# Fitting a minibinder to a bacterial zinc ribbon protein

The starting design is a 72-residue minibinder that rests a helix, several strands and their loops against a bacterial C4-type zinc ribbon domain-containing protein.

Target: MKSLTEKLLVLQDIEIKLKEIRSEDYLKAGFTINEEKLLEIESYKQKLESEIPPNYLRKFKALFNKYSRAVASVYENTCTNCFSKLPTGIKKPLENELIFCNVCGMILYFP

Starting binder: QPFSREELIALFERLARRRGDSLVSDGNRLRRKPNRDDGADRASISLIISDDNAVVIFENFDGEPLPLLELR

This is the structural model for those sequences.
């Protein structure tokens, strides 16, 4: 069972891939999209989104729309998006909770 | 105007750099992987070029390949 943060990490990967396949880069190169497979990804994304509390999903989408990412991993007590060290006492959240970087605002993933 | 083999490879390399992905070449396949050592399980994207077509494959999040883009 995935934690809330793990679900959002998966959602981020989906959003990145959807943004890329819809880009002018592939169209100009001569590619066409397989619409049946696109619908499969969209369906999977909608199912995943239904498992995320709406308030957190809105926060994720705001971050992703603004910065093209929303989730950053923690490495050696450091946010890997902005490279700021986390404050003392910050630790992995409960399975259904999120923790945010106090400097850059990214959702933090503790591997 | 469809891209040549060389132009497709250059495009894929540019897209990898834009996202910060690494590239691994395996014959007629270029595979993009996230260039992060954070332990997250992330799907990859591959370009496969054959004599008469090219396909971009996205692994979905259970690892199954999805051939989403096709050139000819």
């Amino acid at each position: 069972m995935k934690s809330l943060t793990e679900k959002l990490l998966v959602l981020q990967d989906i959003e990145i891939k959807l943004k890329e396949i819809r880009s002018e880069d592939y169209l100009k190169a001569g590619f066409t999209i397989n619409e049946e497979k696109l619908l499969e990804i969209e369906s999977y994304k909608q199912k995943l989104e239904s498992e995320i509390p709406p308030n957190y999903l809105r926060k994720f989408k705001a971050l992703f729309n603004k910065y093209s990412r929303a989730v950053a991993s923690v490495y050696e007590n450091t946010c890997t998006n902005c490279f700021s060290k986390l404050p003392t006492g910050i630790k992995k959240p409960l399975e259904n909770e999120l923790i945010f970087c106090n400097v850059c605002g990214m959702i933090l993933y503790f591997p | 105007q469809p891209f040549s083999r060389e132009e497709l490879i250059a495009l894929f390399e540019r897209l990898a750099r834009r996202r910060g992905d690494s590239l691994v070449s395996d014959g007629n396949r270029l595979r993009r992987k996230p260039n992060r050592d954070d332990g997250a399980d992330r799907a990859s994207i591959s370009l496969i070029i054959s004599d008469d077509n090219a396909v971009v494959i996205f692994e979905n999040f259970d690892g199954e390949p999805l051939p989403l883009l096709e050139l000819r």

The binder's last strand pairs with the backbone of target Thr32 and Asn34, laying leucines across a hydrophobic patch around target Ile21, Tyr26 and Phe31. Binder arginines form salt bridges with target Glu20 and Asp25.

All structures and binding effects here are computed, so they are plausible guesses rather than measurements. Each step makes swaps in the parent, the best binder so far.

## 1. Positions 1, 66 and 68

Q: What happens with glutamate in place of Gln1, threonine in place of Leu66 and phenylalanine in place of Leu68? Gln1 grazes target Lys28, both leucines touch target Ile41, and Leu68 also meets target Ile21, Lys37 and Leu38.

A: Computed binding holds steady, and the parent stays. Thr66 touches target Lys37, while Phe68 keeps leucine's partners, suggesting room for a ring.

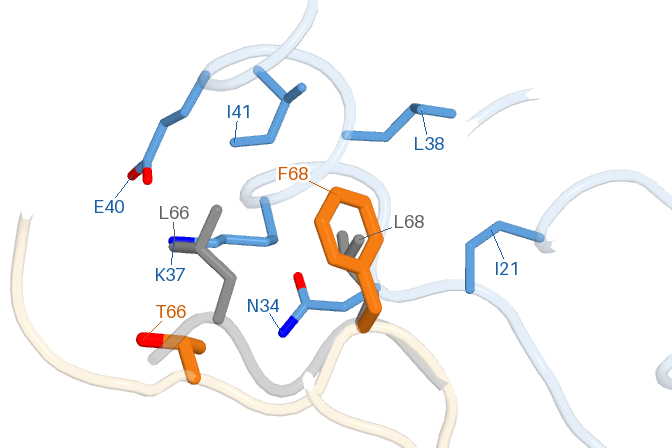
Phe68 and Thr66 (orange) replace leucines (gray) near target Ile21, Lys37 and Ile41 (blue). Dashes in these pictures mark polar contacts in a single prediction; the discussion ignores those that don't recur across predictions.

## 2. Positions 45, 68 and 71

Q: What about phenylalanine in place of Leu68, lysine in place of Ile45 and arginine in place of Leu71? Ile45 touches target Lys17, and Leu71 covers target Gly30 and Phe31.

A: Predicted affinity decreases sharply, and no reliable pose emerges. Phe68 is tolerated in step 1, so repulsion between Lys45 and target Lys17 is a likelier cause.

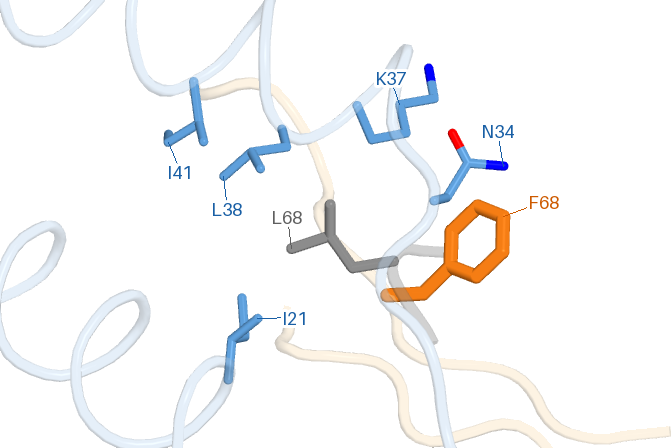
Phenylalanine in place of Leu68, with target Ile21 and Leu38.

## 3. Positions 11, 19 and 40

Q: How do glutamate in place of Leu11, glutamine in place of Arg19 and asparagine in place of Ala40 fare? Leu11 touches target Asp25 and Tyr26; the others touch target Ile16 and Leu9, respectively.

A: The predicted effect is strongly negative, leaving the binder's placement uncertain. Glu11 may be repelled by target Asp25.

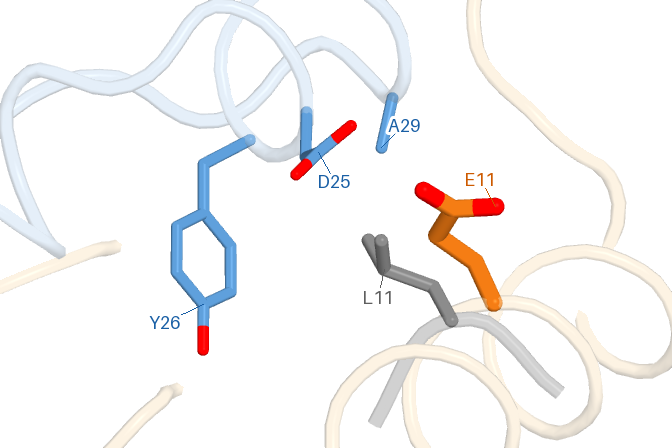
Glutamate in place of Leu11, with target Asp25 and Tyr26.

## 4. Positions 40, 69 and 70

Q: What follows from histidine in place of Ala40, threonine in place of Leu69 and glutamine in place of Glu70? The old residues meet the target's Leu9, hydrophobic patch and Thr32, respectively.

A: Predicted affinity is about unchanged. His40 still touches target Leu9, Thr69 takes over the bonds to target Thr32, and Gln70 reaches target Phe31. The strand seems to compensate by sliding.

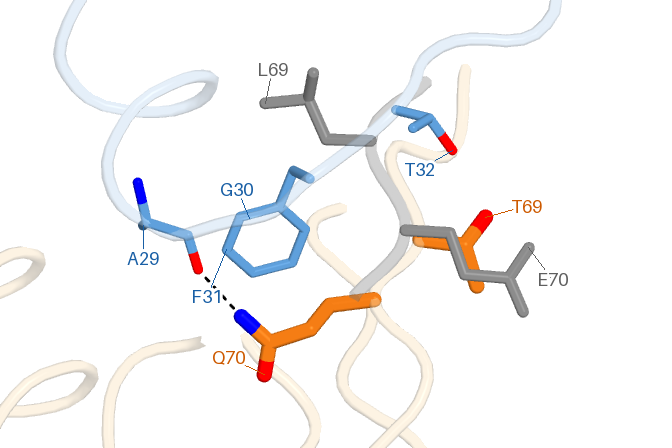
Thr69 and Gln70 near target Phe31 and Thr32, with the old binder overlaid on the new pose.

## 5. Positions 68 and 69

Q: Both leucines here cover the hydrophobic patch, so what about alanine in place of Leu68 and asparagine in place of Leu69?

A: Computed binding goes down steeply, with no dependable pose. The pair probably removes too much nonpolar surface.

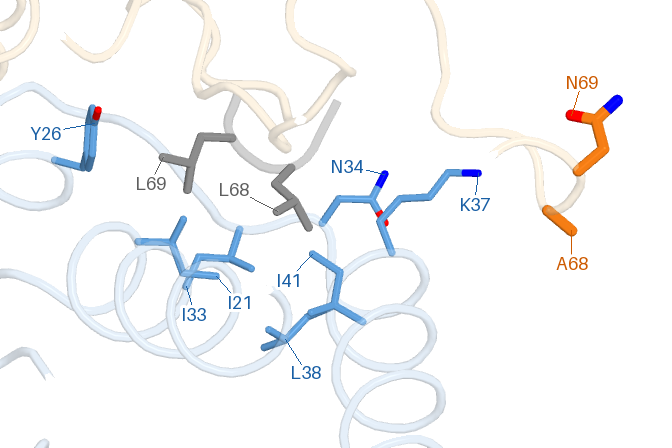
Ala68 and Asn69, overlaid on the earlier pose, near target Ile21 and Tyr26.

## 6. Positions 66 and 69

Q: What comes of tryptophan in place of Leu66, beside target Ile41, and glutamate in place of Leu69, on the patch?

A: This is expected to hurt. Trp66 adds target Tyr44, but Glu69 finds no stable partner and the binder shifts. The patch likely disfavors a buried charge.

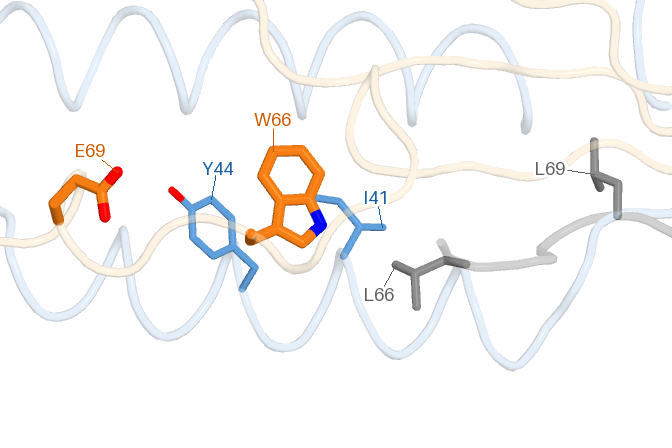
Trp66 and Glu69, with target Ile41 and Tyr44 and the old binder overlaid on the new pose.

## 7. Positions 43 and 61

Q: What do proline in place of Ala43 and aspartate in place of Phe61 do? Ala43's backbone hydrogen-bonds to target Lys17, and Phe61 lies against target Val10 and Asp13.

A: Predicted affinity increases, making this the new parent. Pro43 makes only light contact, while Asp61 forms a salt bridge with target Lys2 and a hydrogen bond with target Tyr44. Those polar partners may explain the gain.

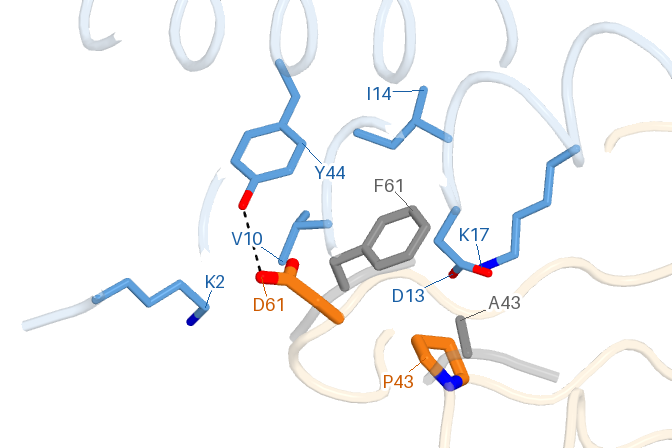
Asp61 and Pro43, with target Lys2, Lys17 and Tyr44.

## 8. Positions 68 and 71

Q: How about tyrosine in place of Leu68, on the patch, and isoleucine in place of Leu71, over target Gly30 and Phe31?

A: The pair is predicted to weaken binding. Ile71 keeps its partners, but Tyr68 loses target Ile21, Leu38 and Ile41. Since phenylalanine can fit here, the hydroxyl may be the obstacle.

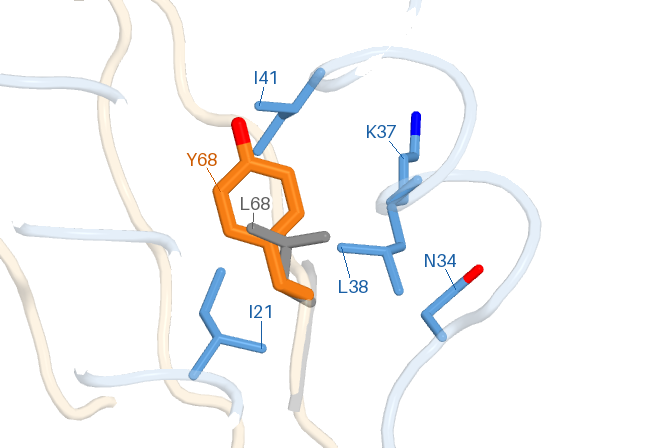
Tyrosine in place of Leu68, with target Ile21, Lys37 and Ile41.

## 9. Positions 69 and 71

Q: What happens with phenylalanine in place of Leu69 and valine in place of Leu71, two leucines touching target Phe31?

A: Computed binding goes up, and both swaps carry forward. Each keeps its partners, and binder Arg42 gains a salt bridge to target Asp13. Phe69 may better fill the space among target Ile21, Tyr26, Phe31 and Ile33, though Val71 could contribute.

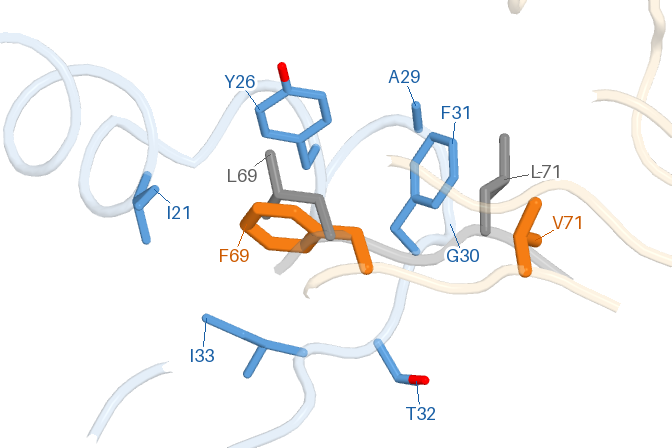
Phe69 and Val71, with target Ile21, Tyr26 and Phe31.

## 10. Positions 12, 58 and 67

Q: What about histidine in place of Phe12, isoleucine in place of Phe58 and phenylalanine in place of Pro67? Phe12 grazes target Tyr26, Phe58 meets target Lys17 and Ile21, and Pro67 touches target Lys37.

A: This is expected to hurt badly. The binder shifts, Ile58 loses target Ile21, and Phe67 occupies the site held by the parent's Leu68. Disturbed strand packing may be responsible.

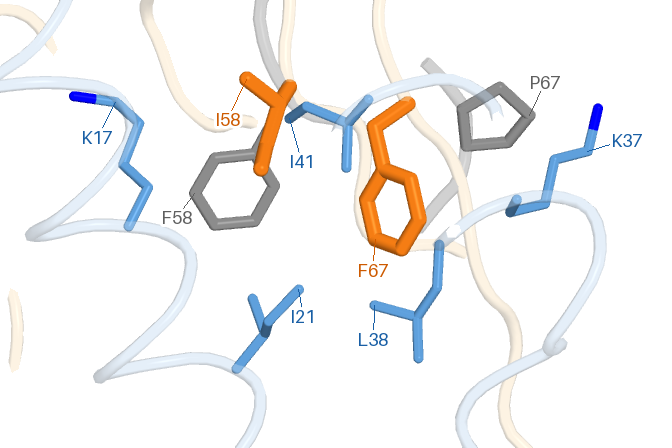
Phe67 and Ile58 near target Ile21 and Ile41, with the old binder overlaid on the new pose.

## 11. Positions 12 and 69

Q: How do valine in place of Phe12, near target Tyr26, and isoleucine in place of Phe69, on the patch, fare?

A: Predicted affinity decreases greatly, without a trustworthy pose. Branched Ile69 may fit poorly, or Phe12 may support the binder's own fold.

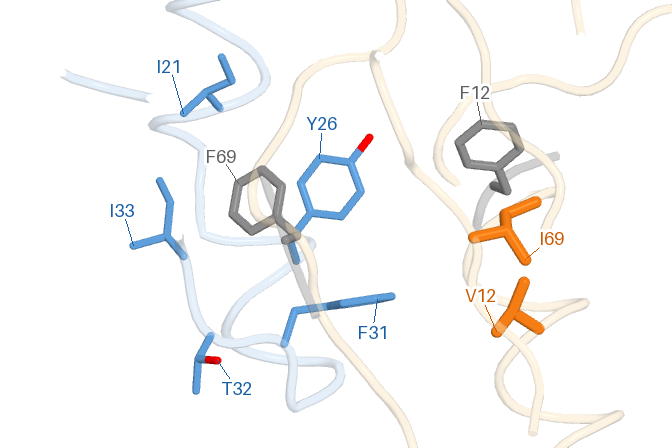
Ile69 and Val12, overlaid on the earlier pose, with target Tyr26 and Phe31.

## 12. Positions 37 and 38

Q: What follows from glutamate in place of Asp37 and asparagine in place of Asp38? Asp37 bonds with target Arg69, Ser73 and Thr80, while Asp38 touches target Tyr109.

A: The predicted effect is neutral, so the parent stays. Glu37 loosens those contacts, but Asn38 hydrogen-bonds to target Ser73, perhaps offsetting the loss.

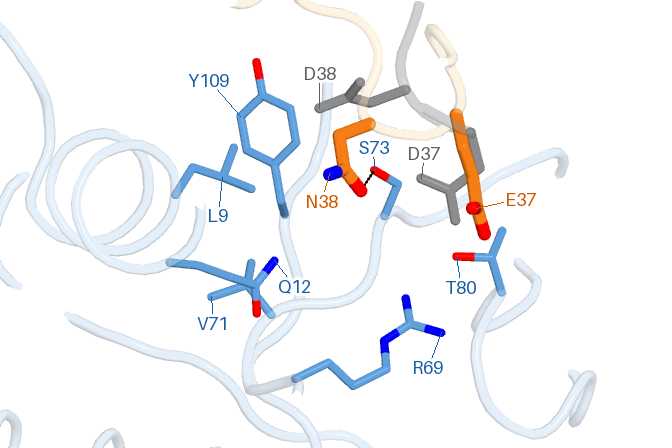
Asn38 and Glu37, with target Arg69, Ser73 and Tyr109.

## 13. Positions 38 and 68

Q: And asparagine in place of Asp38, by target Tyr109, with valine in place of Leu68, on the patch?

A: Computed binding hardly moves. Asn38 makes only glancing contact. Val68 retains target Ile21, Ile33 and the backbone bond to target Asn34, which apparently suffices.

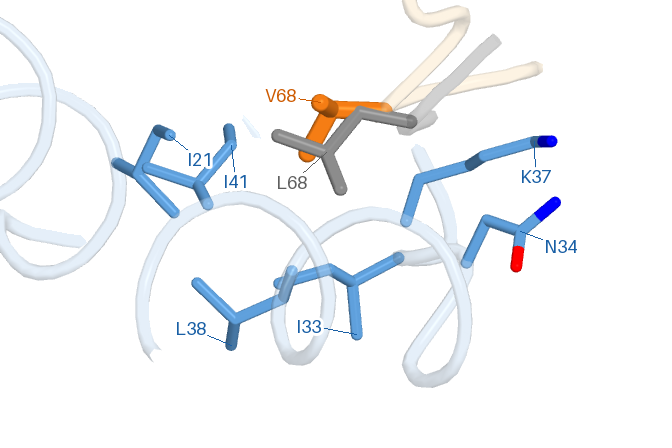
Valine in place of Leu68, with target Ile21, Ile33 and Asn34.

## 14. Positions 21, 64 and 68

Q: What do glutamate in place of Asp21, arginine in place of Glu64 and isoleucine in place of Leu68 do? Only Leu68, on the patch, has steady target contacts.

A: The predicted effect is positive, and all three enter the parent. Glu21 forms a salt bridge with target Lys17, Arg64 brushes target Glu40, and Ile68 holds target Ile21 and Lys37. Glutamate's longer reach plausibly helps, although it is not tested alone.

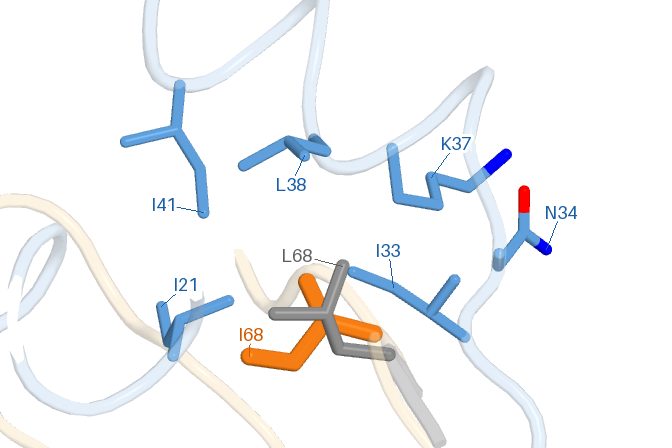
Isoleucine in place of Leu68, with target Ile21 and Lys37.

## 15. Positions 11 and 45

Q: What about phenylalanine in place of both Leu11 and Ile45? Leu11 now only skims the area around target Tyr26, and Ile45 touches target Lys17.

A: Computed binding goes down. Phe11 settles against target Tyr26 and Phe31, and Phe45 adds target Glu20 and Ile21. Other contacts come and go, offering no clear explanation.

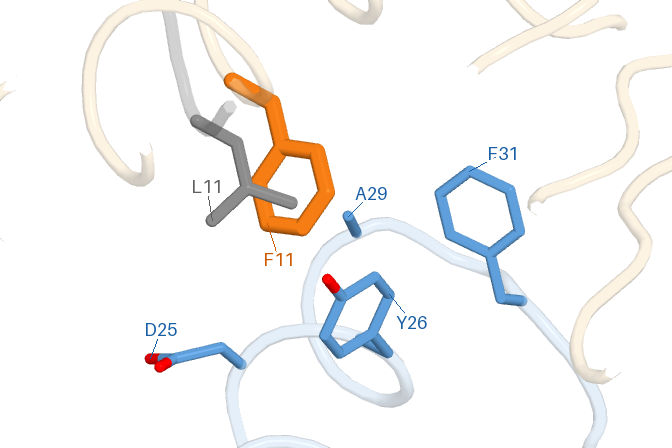
Phenylalanine in place of Leu11, with target Tyr26 and Phe31.

## 16. Positions 38 and 71

Q: How do asparagine in place of Asp38 and arginine in place of Val71 fare? Asp38 meets target Ser73, Tyr109 and Pro111; Val71 covers target Gly30 and Phe31.

A: Predicted affinity stays level, and the parent remains. Asn38 loosens its contacts, while Arg71 keeps valine's and bonds to the backbone of target Ala29. Arginine's nonpolar stem probably serves here, which points further toward Lys45 in step 2.

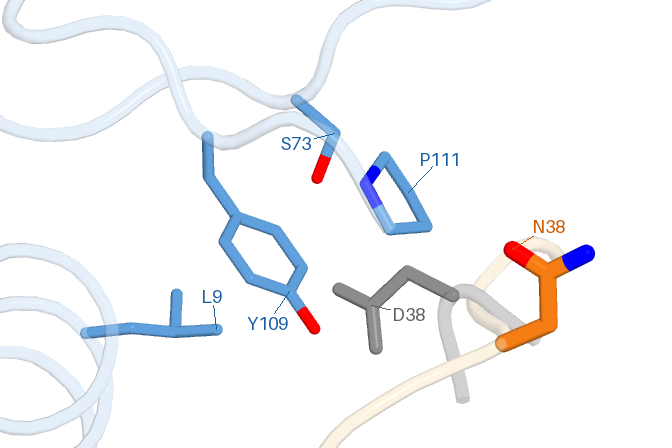
Asparagine in place of Asp38, with target Ser73 and Tyr109.

## 17. Positions 21, 36 and 54

Q: What comes of alanine in place of Glu21 and proline in place of both Arg36 and Ala54? The old residues meet target Lys17, Tyr75 and Phe31, respectively.

A: These swaps are predicted to weaken binding severely. The first two contacts vanish, as do binder Asp38's. Pro54 still touches target Phe31 but may strain its own strand.

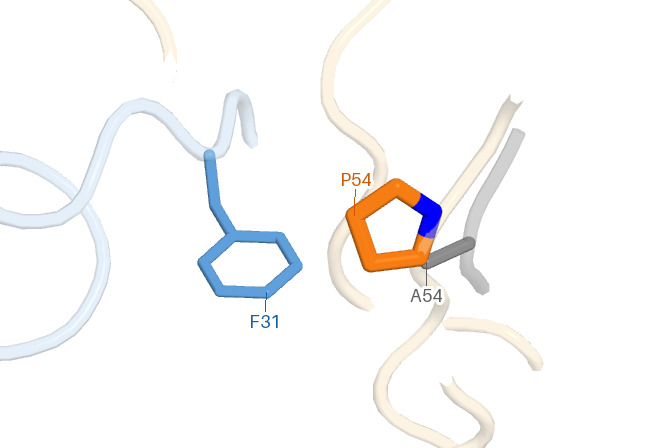
Proline in place of Ala54, beside target Phe31.

## What this target wants

The best design comes from step 14, with predicted binding far above the start. It carries Glu21, Pro43, Asp61, Arg64, Ile68, Phe69 and Val71.

Final binder: QPFSREELIALFERLARRRGESLVSDGNRLRRKPNRDDGADRPSISLIISDDNAVVIFENDDGRPLPIFEVR

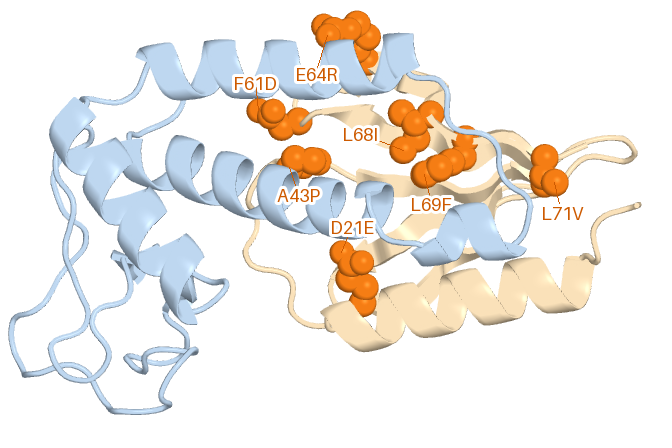
The final complex, with the target pale blue, the binder pale orange and the changed side chains as orange spheres.

The predictions favor a binder strand paired with target Thr32 and Asn34, with phenylalanine at 69 on the hydrophobic patch. Position 68 accepts isoleucine, leucine, valine or phenylalanine, and position 71 takes valine or even arginine. Binder Leu8, Leu15, Ala54 and Val56 add nonpolar cover over target Tyr26 and Phe31.

Around that core, they favor complementary charges: binder Glu21 and Asp61 facing target Lys17 and Lys2, and binder Arg18, Arg32 and Arg42 facing target Asp25, Glu20 and Asp13.

Because swaps come in groups, the cautions are tentative. Predicted binding suffers in designs with tyrosine or alanine at 68; glutamate, asparagine or isoleucine at 69; or Glu11 or Lys45 near a like charge. It also suffers in those that replace Phe12, add rings at both 11 and 45, or introduce prolines at 36 and 54 while removing Glu21.